Interviewer: We begin with a nanobody against a lipocalin-like domain-containing protein from Cytophagales.

The target: MKKLNTFFAGLMLLLLSLQVNAQTKKGVDYFEGKWKIAIPGTPLGDLKRLIILEKKDNGLSGVVKDDATGKEIAKISKVEVKDNEITIYYNANDVDAVLLLTRKDDEHVAGNLLEAYTVEGIRVKE

The starting nanobody: QVQLVESGGGLVQVGGSLRLSCVVSGSISNILIIGWYRQAPGKRREMVADIASSGGTGYAGSVKGRFTISRDNAKKTSYLQMNNVKPEDTGVYYCRLIARGSYWGQGTQVTVSS

Co-folded model of the target and the binder:
């Protein structure tokens, strides 16, 4: 193999390595932080939530707040974490809520509440 | 134990009307939402209508203006009035409640014939 071909092959492997590293945030590292969540079209109206997720041990914990008022709606009881998906469990007003969020890109998630209401979310920068 | 019993399904002609009932029995309080869902052959189950304890409602676009959901909180019962039915309304209709837990009925068949 000529020296010039070896140089281009090495550069290509380096570029592939950098691309993989730029997309390696997943699971706890991806989902940690604050998320604005929209749940339109419920019989309770259009709901907007602020979800705050913090690292705890090897997983996530946090709180659910009303996005408009900042009032705490519930403490999160459990978060099940997968590479590109989380399931958030909380009790609000004596209802056991199950919120599923799936990664769409670096700043967006989508999913459902209670397997019934479409959910869209965006990462809050801070 | 909590049980949901749907009734009122059956055969109905295109353009006709049918009223479904869902009766909730057992020891349960604070039923936040009662919903009606349907599943046609080869399709996923879809929400048709739901109603909150406060009376707020939601409808799928395909049934808006034709179907009306109501509930009687004292009787723990929801009704789905189906008017001007179409062939695409054929399917199994399920009642669901959202309370401390989430519960489903076993379903009632609605068949729209021409």
């Amino acid at each position: 193999m000529k020296k010039l071909n070896t140089f281009f092959a090495g550069l290509m492997l380096l570029l592939l390595s950098l691309q993989v590293n730029a997309q390696t945030k997943k699971g706890v590292d991806y989902f940690e932080g604050k998320w604005k969540i929209a749940i339109p079209g419920t019989p309770l109206g259009d709901l907007k939530r602020l979800i705050i997720l913090e690292k705890k041990d090897n997983g996530l914990s946090g709180v659910v707040k009303d996005d408009a008022t900042g009032k705490e709606i519930a403490k999160i009881s459990k978060v099940e974490v997968k590479d590109n998906e989380i399931t958030i469990y909380y009790n609000a007003n004596d209802v056991d809520a199950v919120l599923l969020l799936t990664r769409k890109d670096d700043e967006h998630v989508a999913g459902n509440l209670l397997e019934a209401y479409t959910v869209e979310g965006i990462r809050v920068k801070e | 134990q909590v049980q949901l019993v749907e009734s009122g399904g059956g055969l109905v002609q295109v353009g006709g009307s049918l009223r479904l009932s869902c009766v909730v029995s057992g020891s349960i309080s604070n039923i936040l939402i009662i919903g009606w869902y349907r599943q046609a052959p080869g399709k996923r189950r879809e929400m048709v209508a739901d109603i909150a304890s406060s009376g707020g409602t939601g409808y799928a676009g395909s049934v808006k203006g034709r179907f009306t959901i109501s509930r009687d909180n004292a009787k723990k019962t929801s009704y789905l009035q189906m008017n001007n039915v179409k062939p695409e309304d054929t399917g199994v209709y399920y009642c669901r409640l959202i309370a401390r837990g989430s519960y489903w009925g076993q379903g009632t068949q609605v068949t729209v014939s021409s």

How does it sit?

Designer: The structures, like every verdict on whether a swap helps or harms binding, come from computation rather than measurement. Numbering is sequential along each chain, and residues are the nanobody's unless marked as the target's.

L32 and I33 in CDR1, with D50 and A52 in CDR2, cover a largely hydrophobic patch formed by target P43, L44, V95 and Y117. CDR3 reaches target L114 and the acidic D94 and D96.

Interviewer: What does L32K/R100K/G101K do?

Designer: L32 rests against target L44 and V95. R100 forms a salt bridge to target D94 and a backbone hydrogen bond to target D96, while G101 has no lasting contact. The variant is predicted to be advantageous and becomes the best design so far. K32 hydrogen-bonds to the target's N93 backbone, and K100 keeps the backbone bond while moving its salt bridge to target D96, which K101 grazes. Extra positive charge probably suits this acidic edge.

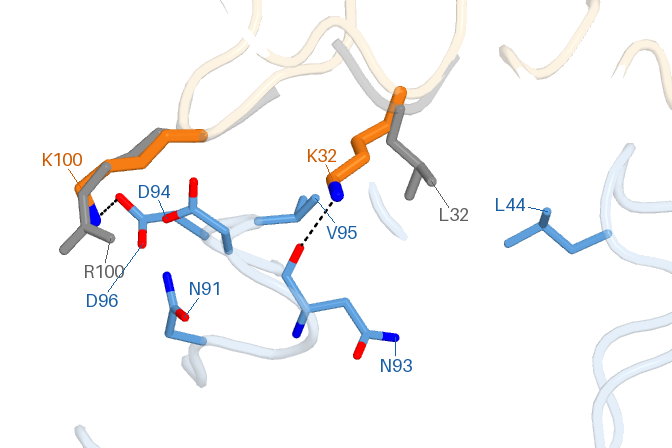
R100K and L32K near target N93, D94, V95 and D96, with old side chains gray, new ones orange and target residues blue. Dashes in these pictures mark polar contacts in a single prediction; the text counts only contacts that most of the models share.

Interviewer: And adding S54G/I98V?

Designer: S54 brushes target L44, and I98 lies against target L114. This pair is predicted to be damaging and is dropped. G54 makes no stable contact and V98 only skims target V95 and L114, so reduced hydrophobic contact may contribute.

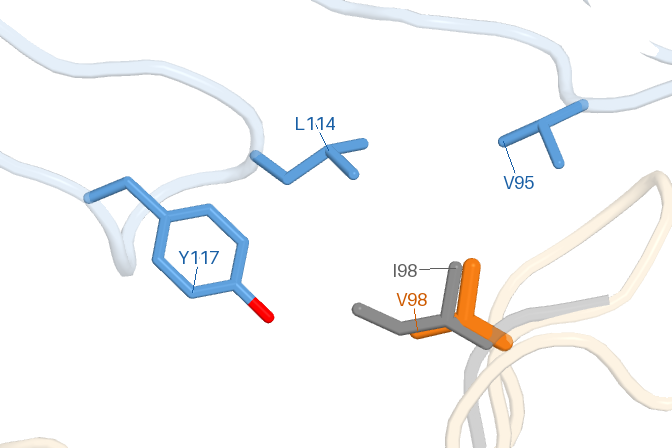
I98V beside target V95, L114 and Y117.

Interviewer: What about T57L/G58A?

Designer: Both old residues lightly touch the target loop around P43. The swaps are predicted to be advantageous, and both carry forward. L57 remains peripheral, but A58 settles against target T42 and P43, its methyl plausibly filling a small gap. Elsewhere, K101 gains a salt bridge to target D96, while I98 eases off target L114.

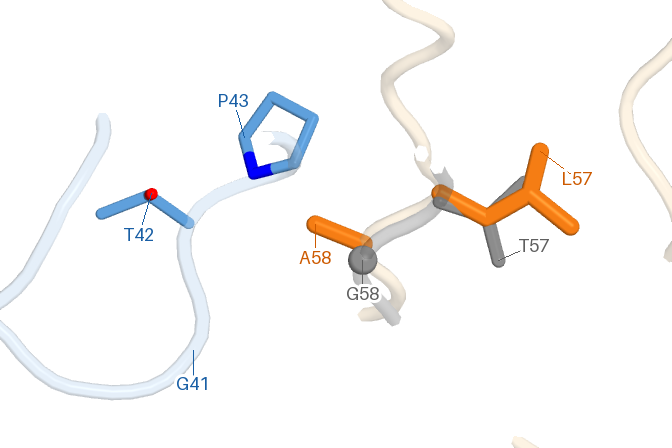
G58A and T57L by target G41, T42 and P43.

Interviewer: How does G56N/K100R compare with that?

Designer: G56 grazes target P43, and K100 holds target D96. The variant is predicted to be damaging, so neither swap stays. N56 hydrogen-bonds to the target's P43 backbone and R100 retains lysine's contacts, but K101's salt bridge goes, as does packing against target T42 and Y117. Those losses may outweigh the new bond.

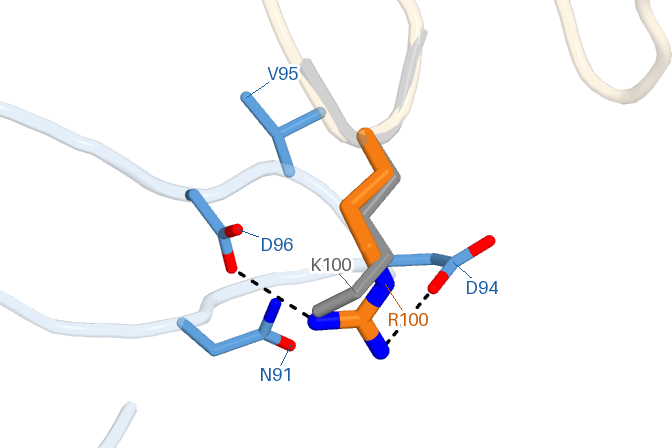
K100R near target D94, V95 and D96.

Interviewer: What happens with L57A/R96W?

Designer: L57 skims target T42 and P43, and R96 hydrogen-bonds to the target's L114 backbone. This is also predicted to be damaging and is set aside. W96 lies against target A116 and Y117, but N30 loses its hydrogen bond to target D94, and D50 and A58 lose some packing. The bulky ring may shift the fit.

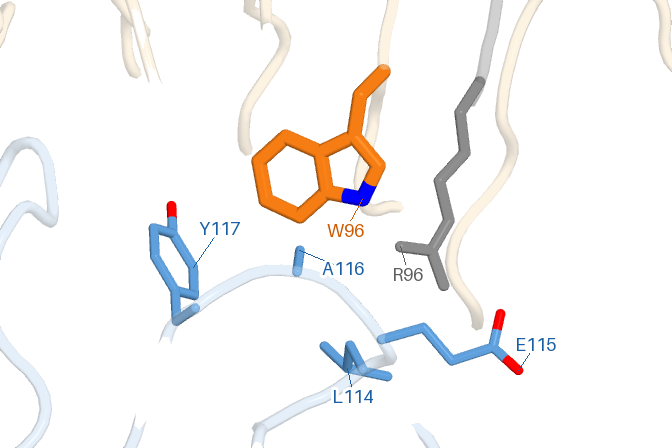
R96W beside target L114, A116 and Y117.

Interviewer: And N30L/I33L/A52D?

Designer: N30 has that bond to target D94, while I33 and A52 sit against target P43. The combination is predicted to be severely damaging and is discarded. With no reliable pose, new contacts are unknown, though a charge beside the nonpolar proline could be costly.

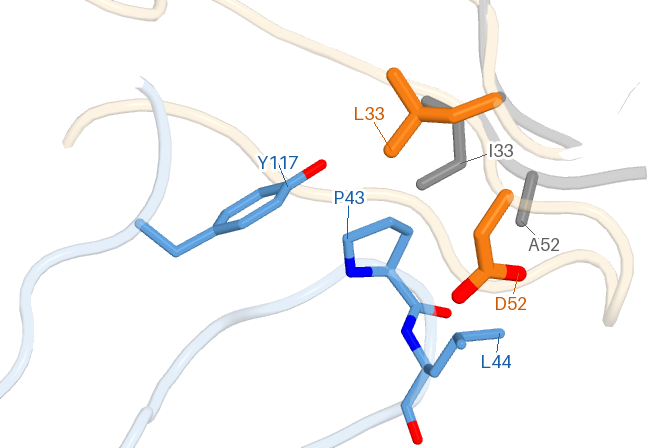
A52D and I33L overlaid on the earlier pose, near target P43, L44 and Y117.

Interviewer: Suppose the pairing is I33L/S54F?

Designer: I33 meets target P43, and S54 brushes target L44. It is predicted to be strongly damaging, leaving the best design so far unchanged. L33 still reaches target P43, but D50 and A52 lose their packing there, and F54 finds no steady partner. Leucine's different branching may unsettle its neighbours, though its effect isn't isolated.

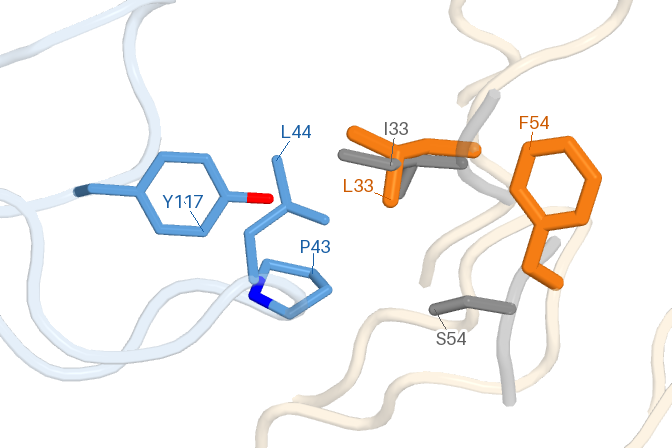
I33L and S54F with target P43, L44 and Y117.

Interviewer: What of D50E/A58P/R96K?

Designer: D50 contacts target P43 and hydrogen-bonds to target Y117, A58 meets target T42 and P43, and R96 bonds to the target's L114 backbone. Predicted to be severely damaging, these swaps are dropped. No dependable pose emerges; proline might distort the backbone at a close contact.

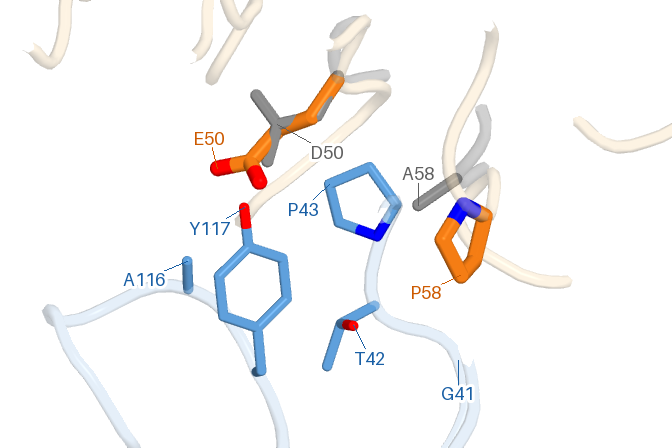
A58P and D50E overlaid on the earlier pose, near target T42, P43 and Y117.

Interviewer: How does G56N/K101G fare?

Designer: G56 lightly touches target P43, and K101 pairs with target D96. The variant is predicted to be very damaging and isn't kept. N56 only grazes the proline, G101 cannot form the salt bridge, and A58 slips from target T42. Lost charge and crowding at 56 are both plausible causes.

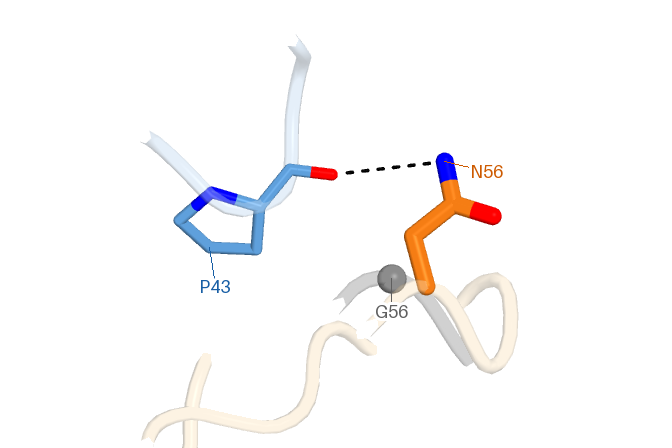
G56N beside target P43.

Interviewer: And D50E/L57F?

Designer: D50 nestles against target P43 and Y117, while L57 skims target T42 and P43. This pair is predicted to be strongly damaging and is left behind. E50 keeps aspartate's contacts and F57 stays marginal. K101's salt bridge disappears, but the contacts hardly explain so large a drop.

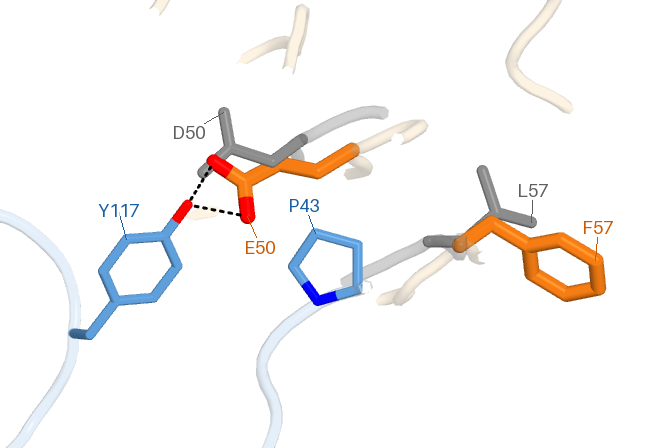
D50E and L57F near target P43 and Y117.

Interviewer: What does D50S/I98W bring?

Designer: D50 has those same contacts, and I98 now just brushes target V95 and L114. The change is predicted to be damaging, so it goes. W98 presses against both, but S50 keeps only the hydrogen bond to target Y117, and N30 and K32 lose their hydrogen bonds. Gains around CDR3 apparently don't compensate.

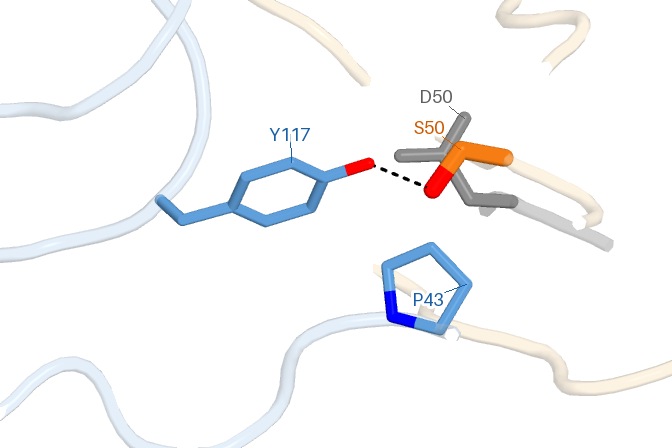
D50S with target P43 and Y117.

Interviewer: What about I33L/L57K/A99V?

Designer: I33 rests on target P43, L57 skims that loop, and A99 grazes target D94 and V95. The trio is predicted to be heavily damaging and is discarded. All the new side chains make only glancing contact, D50 loses its packing, and N30 its hydrogen bond. Again, the fit around target P43 seems sensitive to shape.

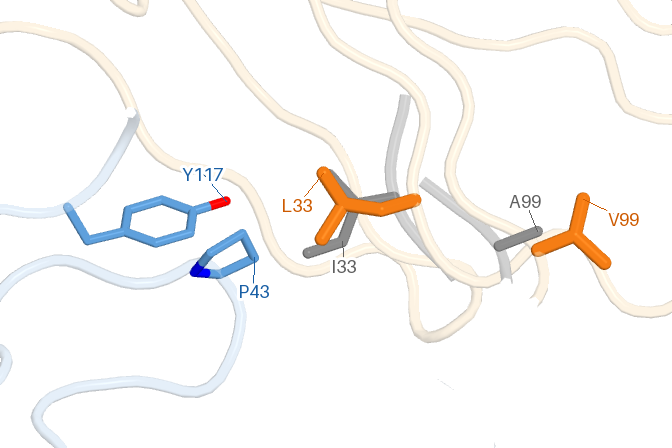
I33L and A99V, with target P43 and Y117.

Interviewer: And I51L/R96G?

Designer: I51 has no lasting target contact, and R96 hydrogen-bonds to the target's L114 backbone. This variant is predicted to be advantageous and becomes the best design so far. L51 grazes target P43, G96 has no steady partner, and K32 loses its hydrogen bond. However, framework R44 and R45 gain salt bridges to target E85 and E115 respectively. Removing the long arginine may let the framework settle closer, although I51L could contribute.

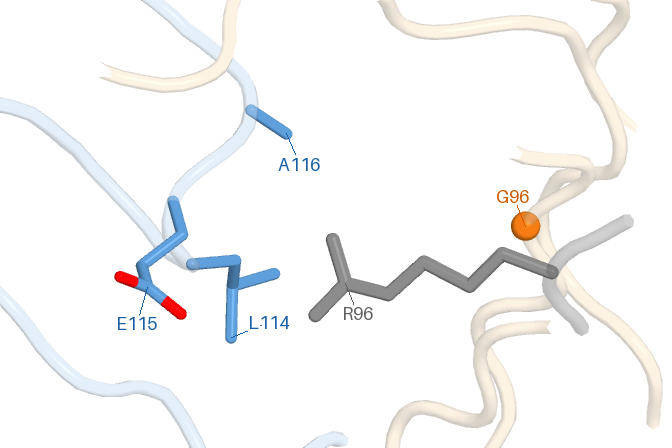
R96G near target L114, E115 and A116.

Interviewer: From there, what does D50F/G56V/L57V do?

Designer: D50 engages target P43 and Y117, while G56 and L57 brush the proline. The swaps are predicted to be severely damaging and are dropped. No trustworthy pose results. Phenylalanine cannot supply aspartate's hydrogen bond, and added bulk may crowd the loop.

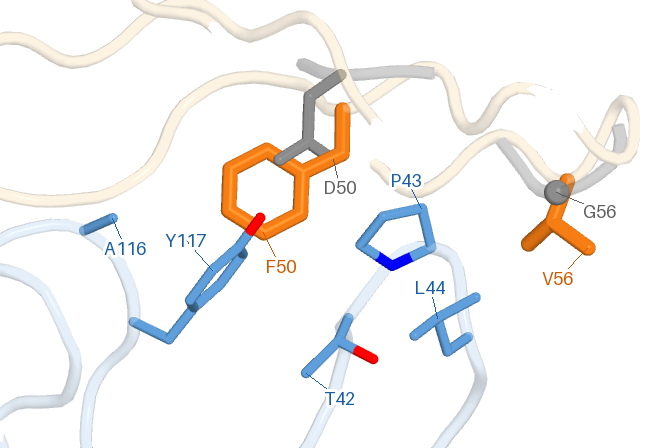
D50F and G56V overlaid on the earlier pose, near target P43, L44 and Y117.

Interviewer: How about S54M/G56M?

Designer: S54 lightly touches target L44, and G56 target P43. This too is predicted to be severely damaging and isn't kept. Its placement is uncertain, but this CDR2 turn may need small residues or glycine's backbone freedom.

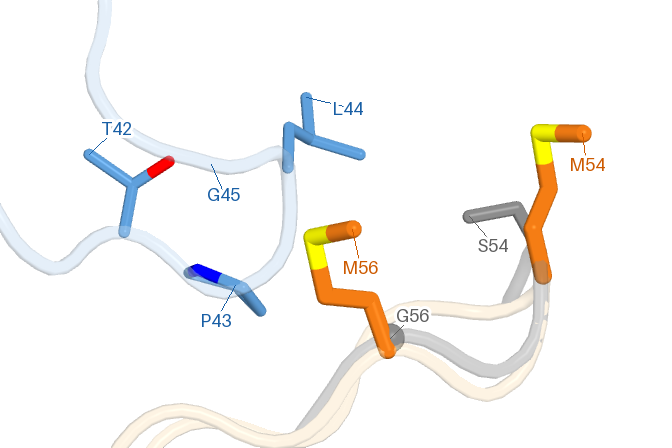
S54M and G56M overlaid on the earlier pose, by target P43, L44 and G45.

Interviewer: And I33R/K100R?

Designer: I33 sits against target P43, and K100 holds target D96. The pair is predicted to be very damaging and is set aside. There is no reliable pose to inspect, though a long, charged side chain at the hydrophobic position 33 is a reasonable suspect.

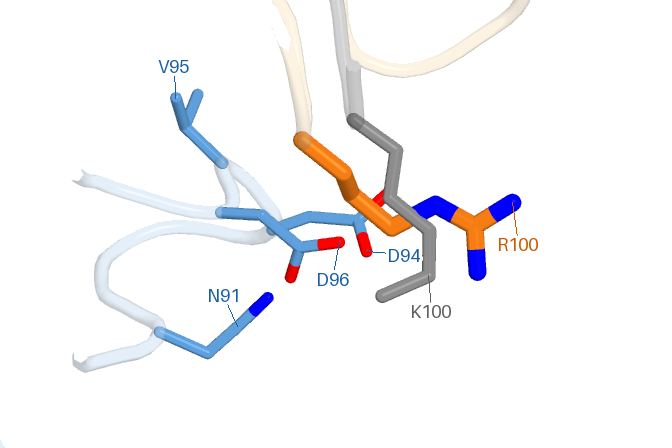
K100R overlaid on the earlier pose, near target D94 and D96.

Interviewer: What comes of L57T/K100R/S102T?

Designer: L57 grazes target P43, K100 pairs with target D96, and S102 skims target L114. The variant is predicted to be damaging and doesn't carry forward. R100 bridges target D94 and D96, and T102 changes little, but T57 loses contact and R45 loses its hydrogen bond to the target's E115 backbone. The extra salt bridge apparently isn't enough.

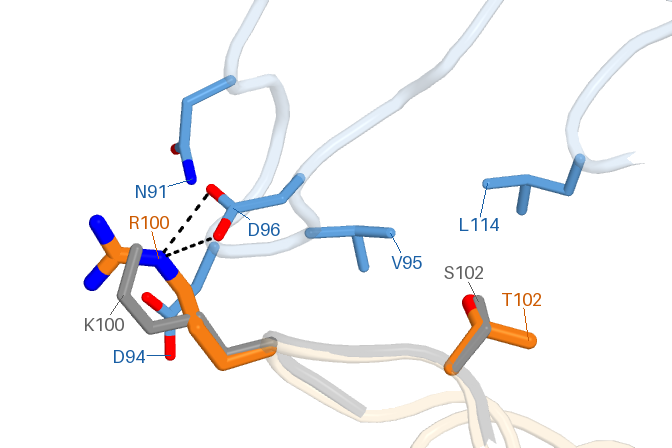
K100R and S102T with target D94, D96 and L114.

Interviewer: And A58S/K100M?

Designer: A58 fits against target T42 and P43, and K100 grips target D96 through backbone and side chain. These swaps are predicted to be strongly damaging and are dropped. S58 trades its packing for a hydrogen bond to the target's G41 backbone, while M100 keeps only the backbone bond. Lost packing and lost charge could both matter.

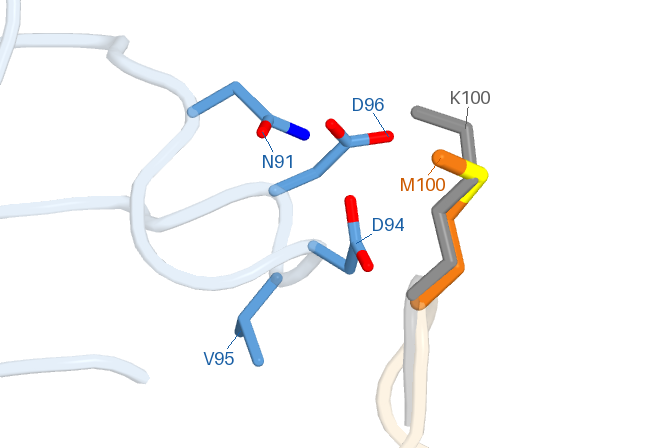
K100M beside target D94, V95 and D96.

Interviewer: Which design is best overall?

Designer: The one carrying L32K/I51L/T57L/G58A/R96G/R100K/G101K, with a confidently modelled interface and a large predicted advantage over the start: QVQLVESGGGLVQVGGSLRLSCVVSGSISNIKIIGWYRQAPGKRREMVADLASSGGLAYAGSVKGRFTISRDNAKKTSYLQMNNVKPEDTGVYYCGLIAKKSYWGQGTQVTVSS

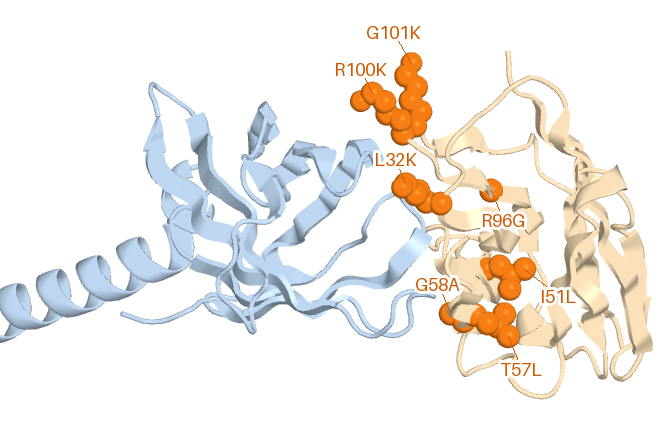
The final complex, with the target pale blue, the nanobody pale orange and changed side chains as orange spheres.

Interviewer: So what does this target want from a binder?

Designer: The predictions favor a snug fit around target P43 and Y117: isoleucine at 33, alanines at 52 and 58, and a hydrogen-bonding aspartate at 50. They favor hydrophobic I98 against target V95, L114 and Y117, and lysines at 32, 100 and 101 along the acidic edge, with K100 holding target D96. With glycine at 96, the framework contributes too, R44 and R45 pairing with target glutamates while Y37 and M47 meet target A116 and Y117.

Because swaps came in groups, individual preferences remain inferences. Still, the predictions argue against replacing I33 or D50, enlarging G56, removing the charge at 100 or 101, or gaining a hydrogen bond at the expense of packing around target P43.